# A nanobody against an insect acylphosphatase-like domain

The surface covered by the nanobody is a helix and a neighboring strand on an acylphosphatase-like domain-containing protein from Neoptera. The helix displays aromatic, aliphatic and polar side chains, while the strand offers backbone groups for hydrogen bonding. Every structure and binding effect described here is a prediction, and none of these nanobodies has been made or assayed.

Target sequence: MGVRELQLTSPLVSVEFEVFGYFEGAYFKRYCKEECNKLGVGGWVKTSARGTIIGKLEGPRTRVDQMISWLSYCGSPGSQIDQCRLYNHEYLRRPEFRSFSIRF

Starting nanobody: QVQLQESGGGLVQAGGSLRLSCAASGSISSNNLMGWYRQAPGKEREFVAAIWSSGSAYYADSVKGRFTISRDNAKNTVYLQMNSLKPEDTAVYYCAVQLFDYSSDRYWGQGTQVTVSS

A model of the two together, with the target as the first chain:
Amino acid sequence: MGVRELQLTSPLVSVEFEVFGYFEGAYFKRYCKEECNKLGVGGWVKTSARGTIIGKLEGPRTRVDQMISWLSYCGSPGSQIDQCRLYNHEYLRRPEFRSFSIRF
Amino acid sequence: QVQLQESGGGLVQAGGSLRLSCAASGSISSNNLMGWYRQAPGKEREFVAAIWSSGSAYYADSVKGRFTISRDNAKNTVYLQMNSLKPEDTAVYYCAVQLFDYSSDRYWGQGTQVTVSS
Repeated sequence: MGVRELQLTSPLVSVEFEVFGYFEGAYFKRYCKEECNKLGVGGWVKTSARGTIIGKLEGPRTRVDQMISWLSYCGSPGSQIDQCRLYNHEYLRRPEFRSFSIRF
Repeated sequence: QVQLQESGGGLVQAGGSLRLSCAASGSISSNNLMGWYRQAPGKEREFVAAIWSSGSAYYADSVKGRFTISRDNAKNTVYLQMNSLKPEDTAVYYCAVQLFDYSSDRYWGQGTQVTVSS
């Protein structure tokens, strides 16, 4: 049940997200990057002008779904997550990101 | 909307097991994420586990290997099998569902008490 098996059965996807909540002092973007690195999910995250957390995830569907679960329910210590919205879900033939980054 | 009803809580000795259930009724899109949170007295609500309608599951580190989340899509019901229970698992356990349709709404149940005695 190794990484090869997941790659054979899990298509490459991308999705954009917006997370609503309270994130002051919770280092949400740093924890988000760390979780994406753990899962092998590429993309980016930033704080929007209205104070929400926005970004894009790219990776095998199973890993992206795990990251969405983190964004929706878990988050960083001290964060409060009220809602997670997803949009522009796409299937990709090739990866577009080599890593996950925080944007400012 | 969506109404959530938890059941299966109770008093259990350390090392024991409980199975929680949460039945969802109302307008639920096919693509949804159901999960469990818990809140101990004087603490913030913390994430426990979540499961997609596809069956893909995600767990908090504190419960990995001890708790198993599952669901029955025909009944719109999520289950939490809690094994090797510890006193620190004592909390009110809340069910939630996150929809990923036009509303992207999140709904909460009223909670069920789990008490683990030493």

Residues are numbered sequentially along each chain, not by an antibody scheme. In the starting model, the binder's Leu33, Tyr37, Phe47, Ala50, Gln98 and Arg106 gather around target Tyr73. Trp52 and Tyr58 of CDR2 lie along the same helix, and CDR3 reaches across to the strand.

Each candidate carries one or two mutations in the binder and is compared with the reference, the best design up to that point.

## Tryptophan in place of Phe100

With tryptophan in place of Phe100 in CDR3, the candidate is expected to be a weaker binder. The phenylalanine rests against target Ile68 and Leu86, a hydrophobic patch between helix and strand. The larger indole may not fit there, although the mutant cannot be placed reliably enough to tell.

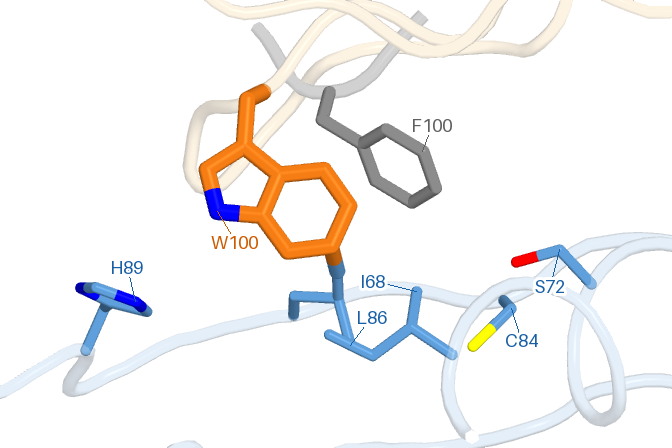
Tryptophan in place of Phe100 near target Ile68, Ser72, Cys84, Leu86 and His89, with the old side chain gray, the new one orange and target residues blue. Dashes in these pictures mark polar contacts in a single prediction; the discussion ignores those that don't recur across predictions.

## Asparagine in place of Tyr58

Asparagine in place of Tyr58 in CDR2 is predicted to be damaging. The tyrosine lies over target Gln66, Ser69 and Trp70 and hydrogen-bonds to Glu35. The mutant's binding mode is uncertain, but asparagine, though polar, probably lacks the reach and surface to do both jobs.

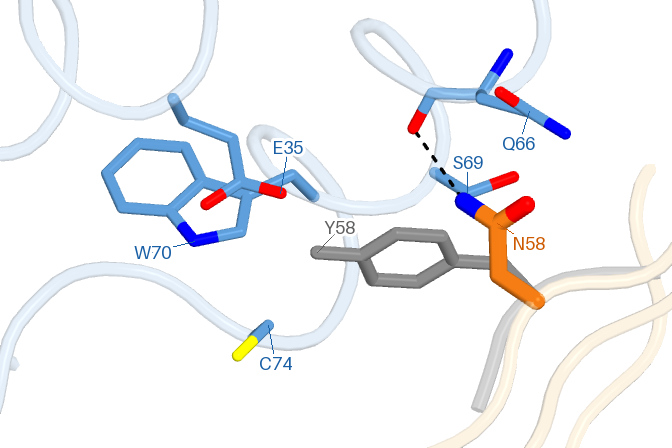
Asparagine in place of Tyr58, with target Glu35, Gln66, Ser69, Trp70 and Cys74.

## Phenylalanine in place of Leu33

A candidate with phenylalanine in place of Leu33 in CDR1 scores below the reference. Leucine fits against target Ser69 and Tyr73, and its backbone hydrogen-bonds to that tyrosine. No dependable arrangement emerges for the mutant, whose rigid ring may crowd the site.

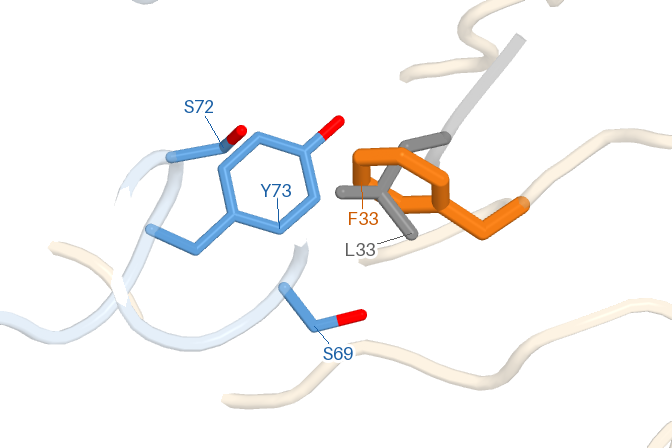
Phenylalanine in place of Leu33, beside target Ser69, Ser72 and Tyr73.

## Arginine in place of Gly35

Arginine in place of Gly35 in CDR1 is computed to be unfavorable. The glycine only grazes target Tyr73, but having no side chain may be what leaves room for that ring. A long, charged residue would plausibly intrude, though the mutant complex is too uncertain to show it.

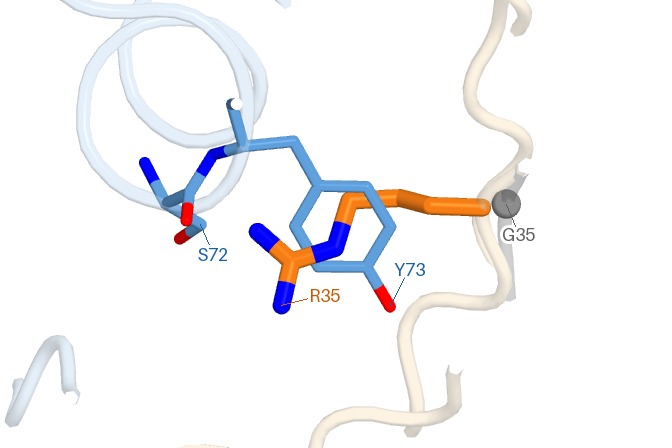
Arginine in place of Gly35, overlaid on the reference pose near target Ser72 and Tyr73.

## Lysine in place of Arg106

Lysine in place of Arg106 in CDR3 is predicted to be advantageous, and this candidate becomes the reference. Arginine hydrogen-bonds to the backbone of target Ser72 and Ile81 and leans on Tyr73. Lysine keeps the Ser72 and Tyr73 contacts but gives up Ile81, while the backbone of binder Gly35 gains a hydrogen bond to Tyr73. The slimmer cation may let the tyrosine settle more closely into the binder.

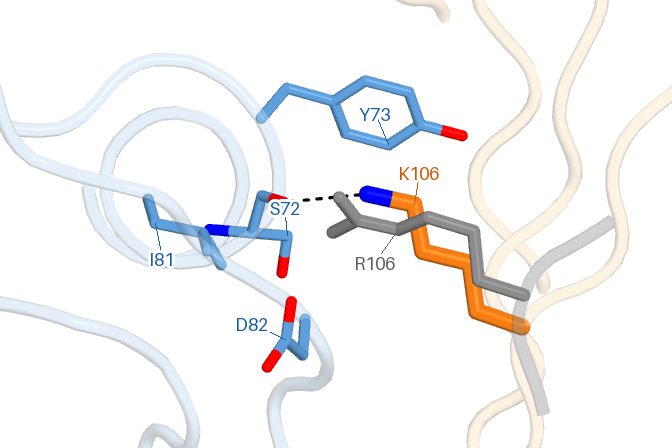
Lysine in place of Arg106, with target Ser72, Tyr73, Ile81 and Asp82.

## Isoleucine in place of Asn31, threonine in place of Tyr58

Together, isoleucine in place of Asn31 and threonine in place of Tyr58 are predicted to destabilize the complex greatly. Asn31 in CDR1 merely brushes target Arg61, whereas Tyr58 in this reference covers target Gln66 and Ser69 and bonds to the Gln66 backbone. The candidate cannot be positioned with confidence. Losing the ring is the likelier cause, but the two effects are not separated.

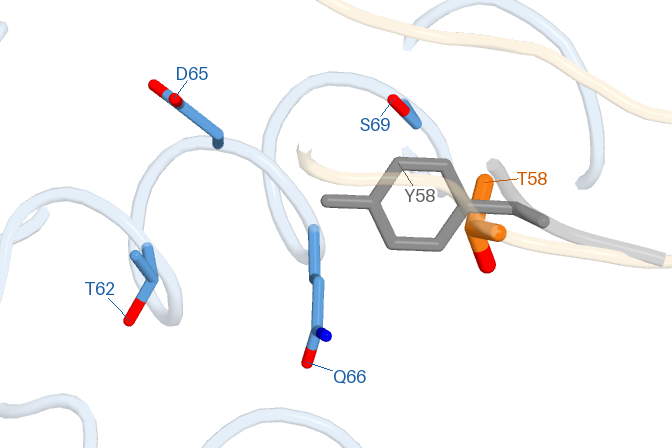
Threonine in place of Tyr58, with target Thr62, Asp65, Gln66 and Ser69.

## Phenylalanine in place of Trp52, threonine in place of Ser104

Phenylalanine in place of Trp52, combined with threonine in place of Ser104, scores far below the reference. Trp52 covers target Asp65 and Ile68, with hydrogen bonds to Ser69 and the Asp65 backbone. Ser104 in CDR3 touches target Arg85 and bonds through its backbone to Gln83. Phenylalanine lacks the indole's NH donor, and branched threonine could strain the loop. With no trustworthy model of the mutant, either may be responsible.

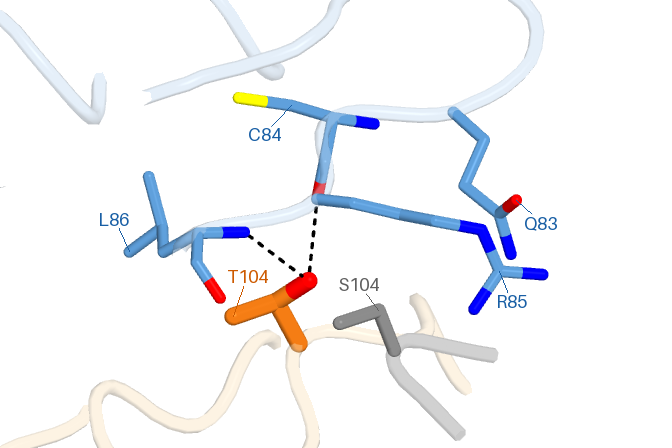
Threonine in place of Ser104, beside target Gln83, Cys84, Arg85 and Leu86.

## Leucine in place of Ser56

With leucine in place of Ser56 in CDR2, the candidate is expected to be a much stronger binder and takes over as the reference. Serine has no consistent partner, but leucine reaches target Thr62 and Asp65. Even polar residues have carbon surfaces to bury, and covering them probably extends the grip along the helix. In CDR3, Gln98 also gains contact with target Gln83, and Phe100 with target Cys84.

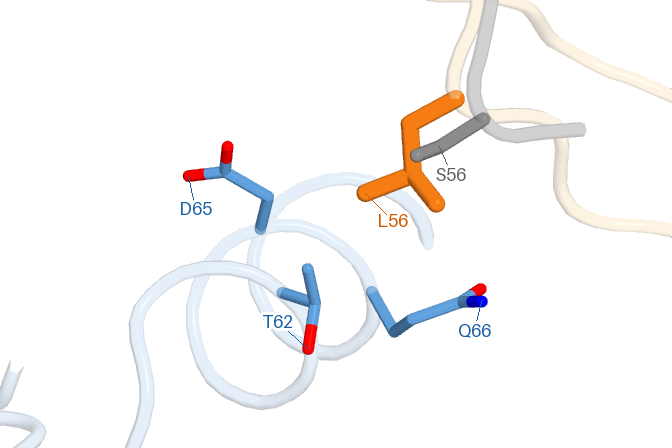
Leucine in place of Ser56, with target Thr62, Asp65 and Gln66.

## Phenylalanine in place of Leu33, serine in place of Tyr58

Pairing phenylalanine in place of Leu33 with serine in place of Tyr58 is computed to be highly unfavorable, and the resulting binding mode is unclear. The first mutation, already unfavorable alone, alters the residue against target Ser69 and Tyr73. The second removes the ring that covers target Gln66, Ser69 and Trp70 and bonds to Glu35. Both may contribute.

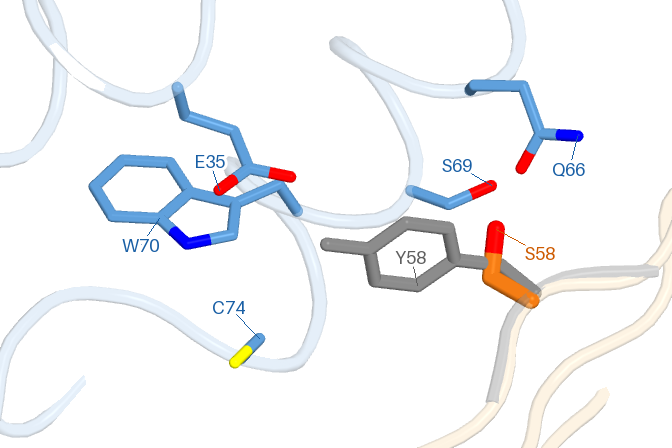
Serine in place of Tyr58, overlaid on the reference pose with target Glu35, Gln66, Ser69, Trp70 and Cys74.

## Aspartate in place of Phe100

Aspartate in place of Phe100 is predicted to be severely damaging. The ring now contacts target Ile68, Cys84 and Leu86. The mutant has no well-defined placement, but a short carboxylate would presumably leave this patch uncovered and be costly to strip of water.

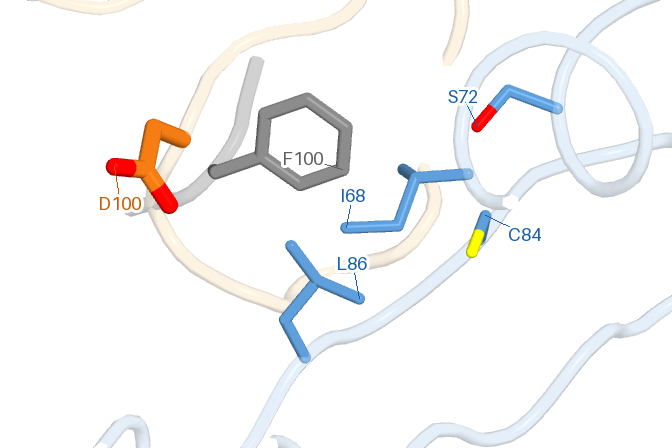
Aspartate in place of Phe100, overlaid on the reference pose with target Ile68, Ser72, Cys84 and Leu86.

## Tyrosine in place of Phe100

Tyrosine in place of Phe100 scores far below the reference, again without a reliable model. Only a hydroxyl is added to the ring that meets target Ile68, Cys84 and Leu86. Taken with tryptophan and aspartate, this suggests a site that accepts neither extra bulk nor polarity.

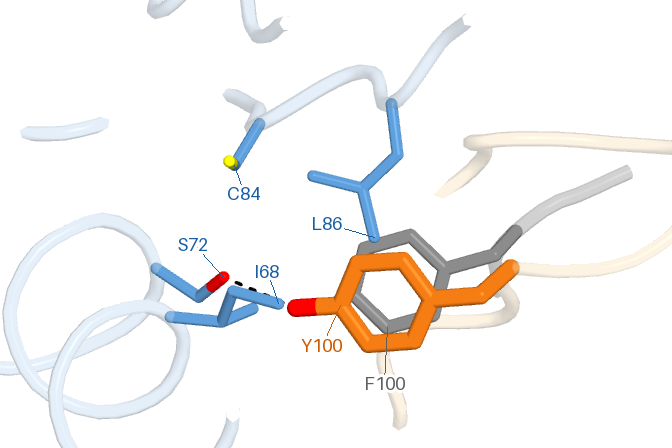
Tyrosine in place of Phe100, with target Ile68, Ser72, Cys84 and Leu86.

## Serine in place of Leu33

The candidate with serine in place of Leu33 is expected to be a much weaker binder, and its orientation is unresolved. Serine could in principle keep the backbone bond to target Tyr73, but offers little surface to that ring or to Ser69. Since phenylalanine also scores lower, the position seems to need a medium-sized hydrophobic group.

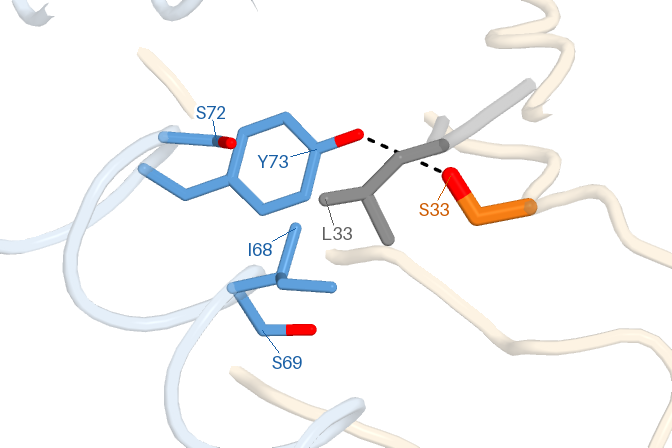
Serine in place of Leu33, near target Ile68, Ser69, Ser72 and Tyr73.

## Tyrosine in place of Gly35, histidine in place of Gln98

Tyrosine in place of Gly35 and histidine in place of Gln98 are jointly predicted to destabilize the complex sharply. The glycine backbone bonds to target Tyr73, while Gln98 lies against target Gln83 and Cys84 and bonds to the Cys84 backbone. Bulk at position 35 may obstruct the target's tyrosine, and histidine may miss the strand. The candidate's uncertain geometry cannot distinguish these explanations.

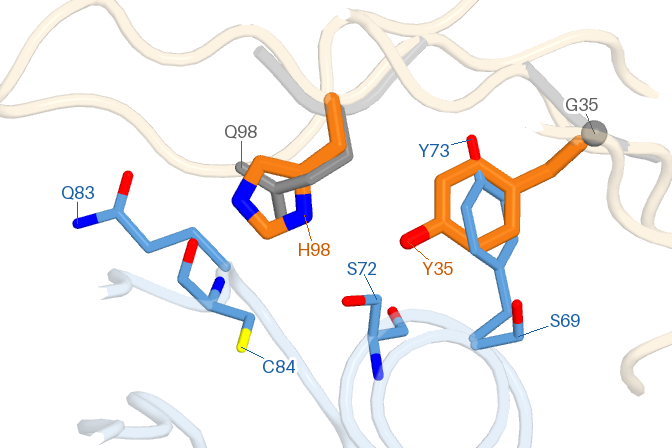
Tyrosine in place of Gly35 and histidine in place of Gln98, overlaid on the reference pose with target Ser69, Ser72, Tyr73, Gln83 and Cys84.

## Glycine in place of Tyr102 and Ser104

Glycine in place of both Tyr102 and Ser104 is computed to be favorable, and both mutations are carried forward. Position 102 has no lasting target contact before or after. Position 104 trades its contact with target Arg85 for light touches along Gln83, Cys84 and Arg85. Meanwhile binder Gln98 gains contact with target Tyr73, and the backbone of binder Ser103 bonds to target Arg85. A more pliable CDR3 may follow the strand better, though neither glycine can be credited individually.

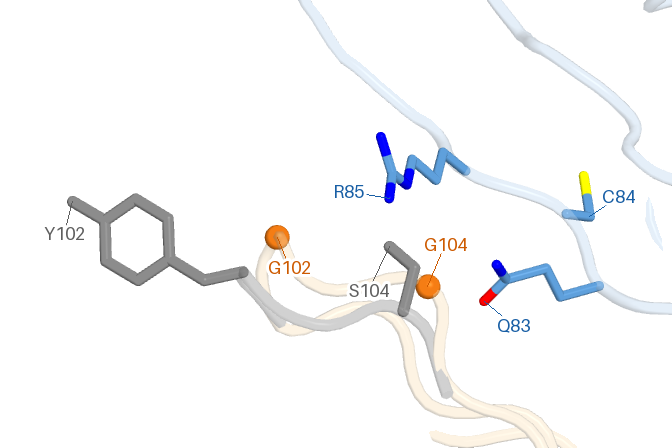
Glycine in place of Tyr102 and Ser104, with target Gln83, Cys84 and Arg85.

## Leucine in place of Tyr58

Leucine in place of Tyr58 is predicted to be very damaging. It keeps tyrosine's contacts with target Ser69 and Trp70 but loses the hydrogen bond to Glu35. Hydrophobic contact alone thus appears insufficient. As the short polar replacements also score lower, the site probably favors a long ring with a polar tip.

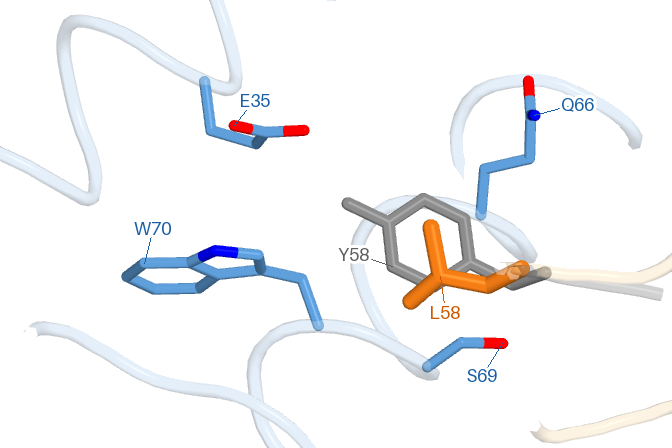
Leucine in place of Tyr58, with target Glu35, Gln66, Ser69 and Trp70.

## Tyrosine in place of Val97, asparagine in place of Ser103

With tyrosine in place of Val97 and asparagine in place of Ser103, the candidate scores above the reference, and both CDR3 mutations are kept. Position 97 still only skims target Tyr73, and position 103 keeps its backbone bond to target Arg85, so their own contacts do not explain the gain. Elsewhere, binder Tyr58 picks up target Cys74, Gln98 and Phe100 pick up target Ser72, and Gln98 loses its close fit against target Cys84. The pair may act indirectly, through loop shape.

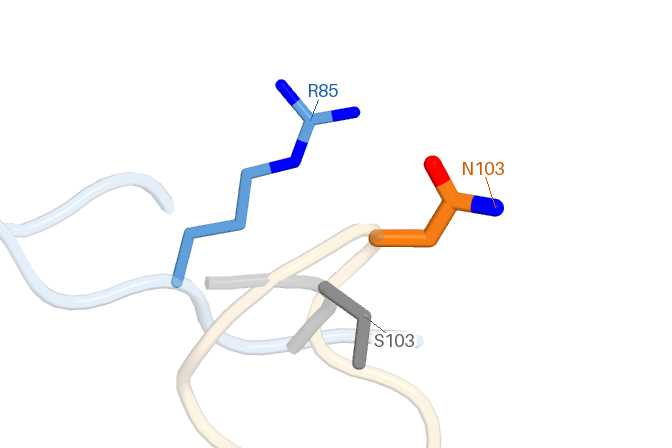
Asparagine in place of Ser103, beside target Arg85.

## What this surface asks of a binder

That last candidate is the best overall, carrying Leu56, Tyr97, Gly102, Asn103, Gly104 and Lys106. It scores far above the starting nanobody, and its interface is modelled with confidence.

Final nanobody: QVQLQESGGGLVQAGGSLRLSCAASGSISSNNLMGWYRQAPGKEREFVAAIWSSGLAYYADSVKGRFTISRDNAKNTVYLQMNSLKPEDTAVYYCAYQLFDGNGDKYWGQGTQVTVSS

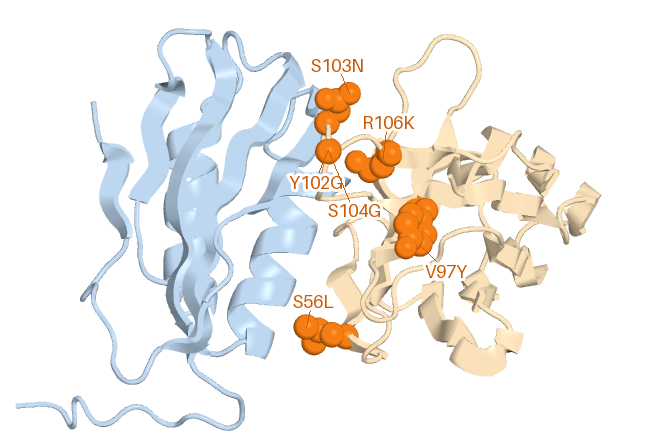
The final complex, with the target pale blue, the binder pale orange and the side chains that differ from the start as orange spheres.

The predictions favor a close enclosure for target Tyr73, formed by binder Leu33, Gly35, Tyr37, Phe47, Ala50, Ala96, Gln98 and Lys106. Within it they prefer a medium aliphatic side chain at 33, none at 35, and lysine over arginine at 106.

Along the helix, they favor leucine at binder position 56 to cover target Thr62, Asp65 and Gln66, and tyrosine at 58 to span Ser69 and Trp70 and reach Glu35. Binder Trp52 supplies both surface and hydrogen bonds, although it is never mutated alone.

Toward the strand, they favor phenylalanine at binder position 100, against target Ile68, Cys84 and Leu86. They also favor a glycine-rich CDR3, which in the final model hydrogen-bonds to the target from Gln83 to Leu86, largely through its backbone.

The changes to avoid, by these predictions, are bulk at binder position 35, a ring or a small polar group at 33, a shorter side chain at 58, and added size or polarity at 100.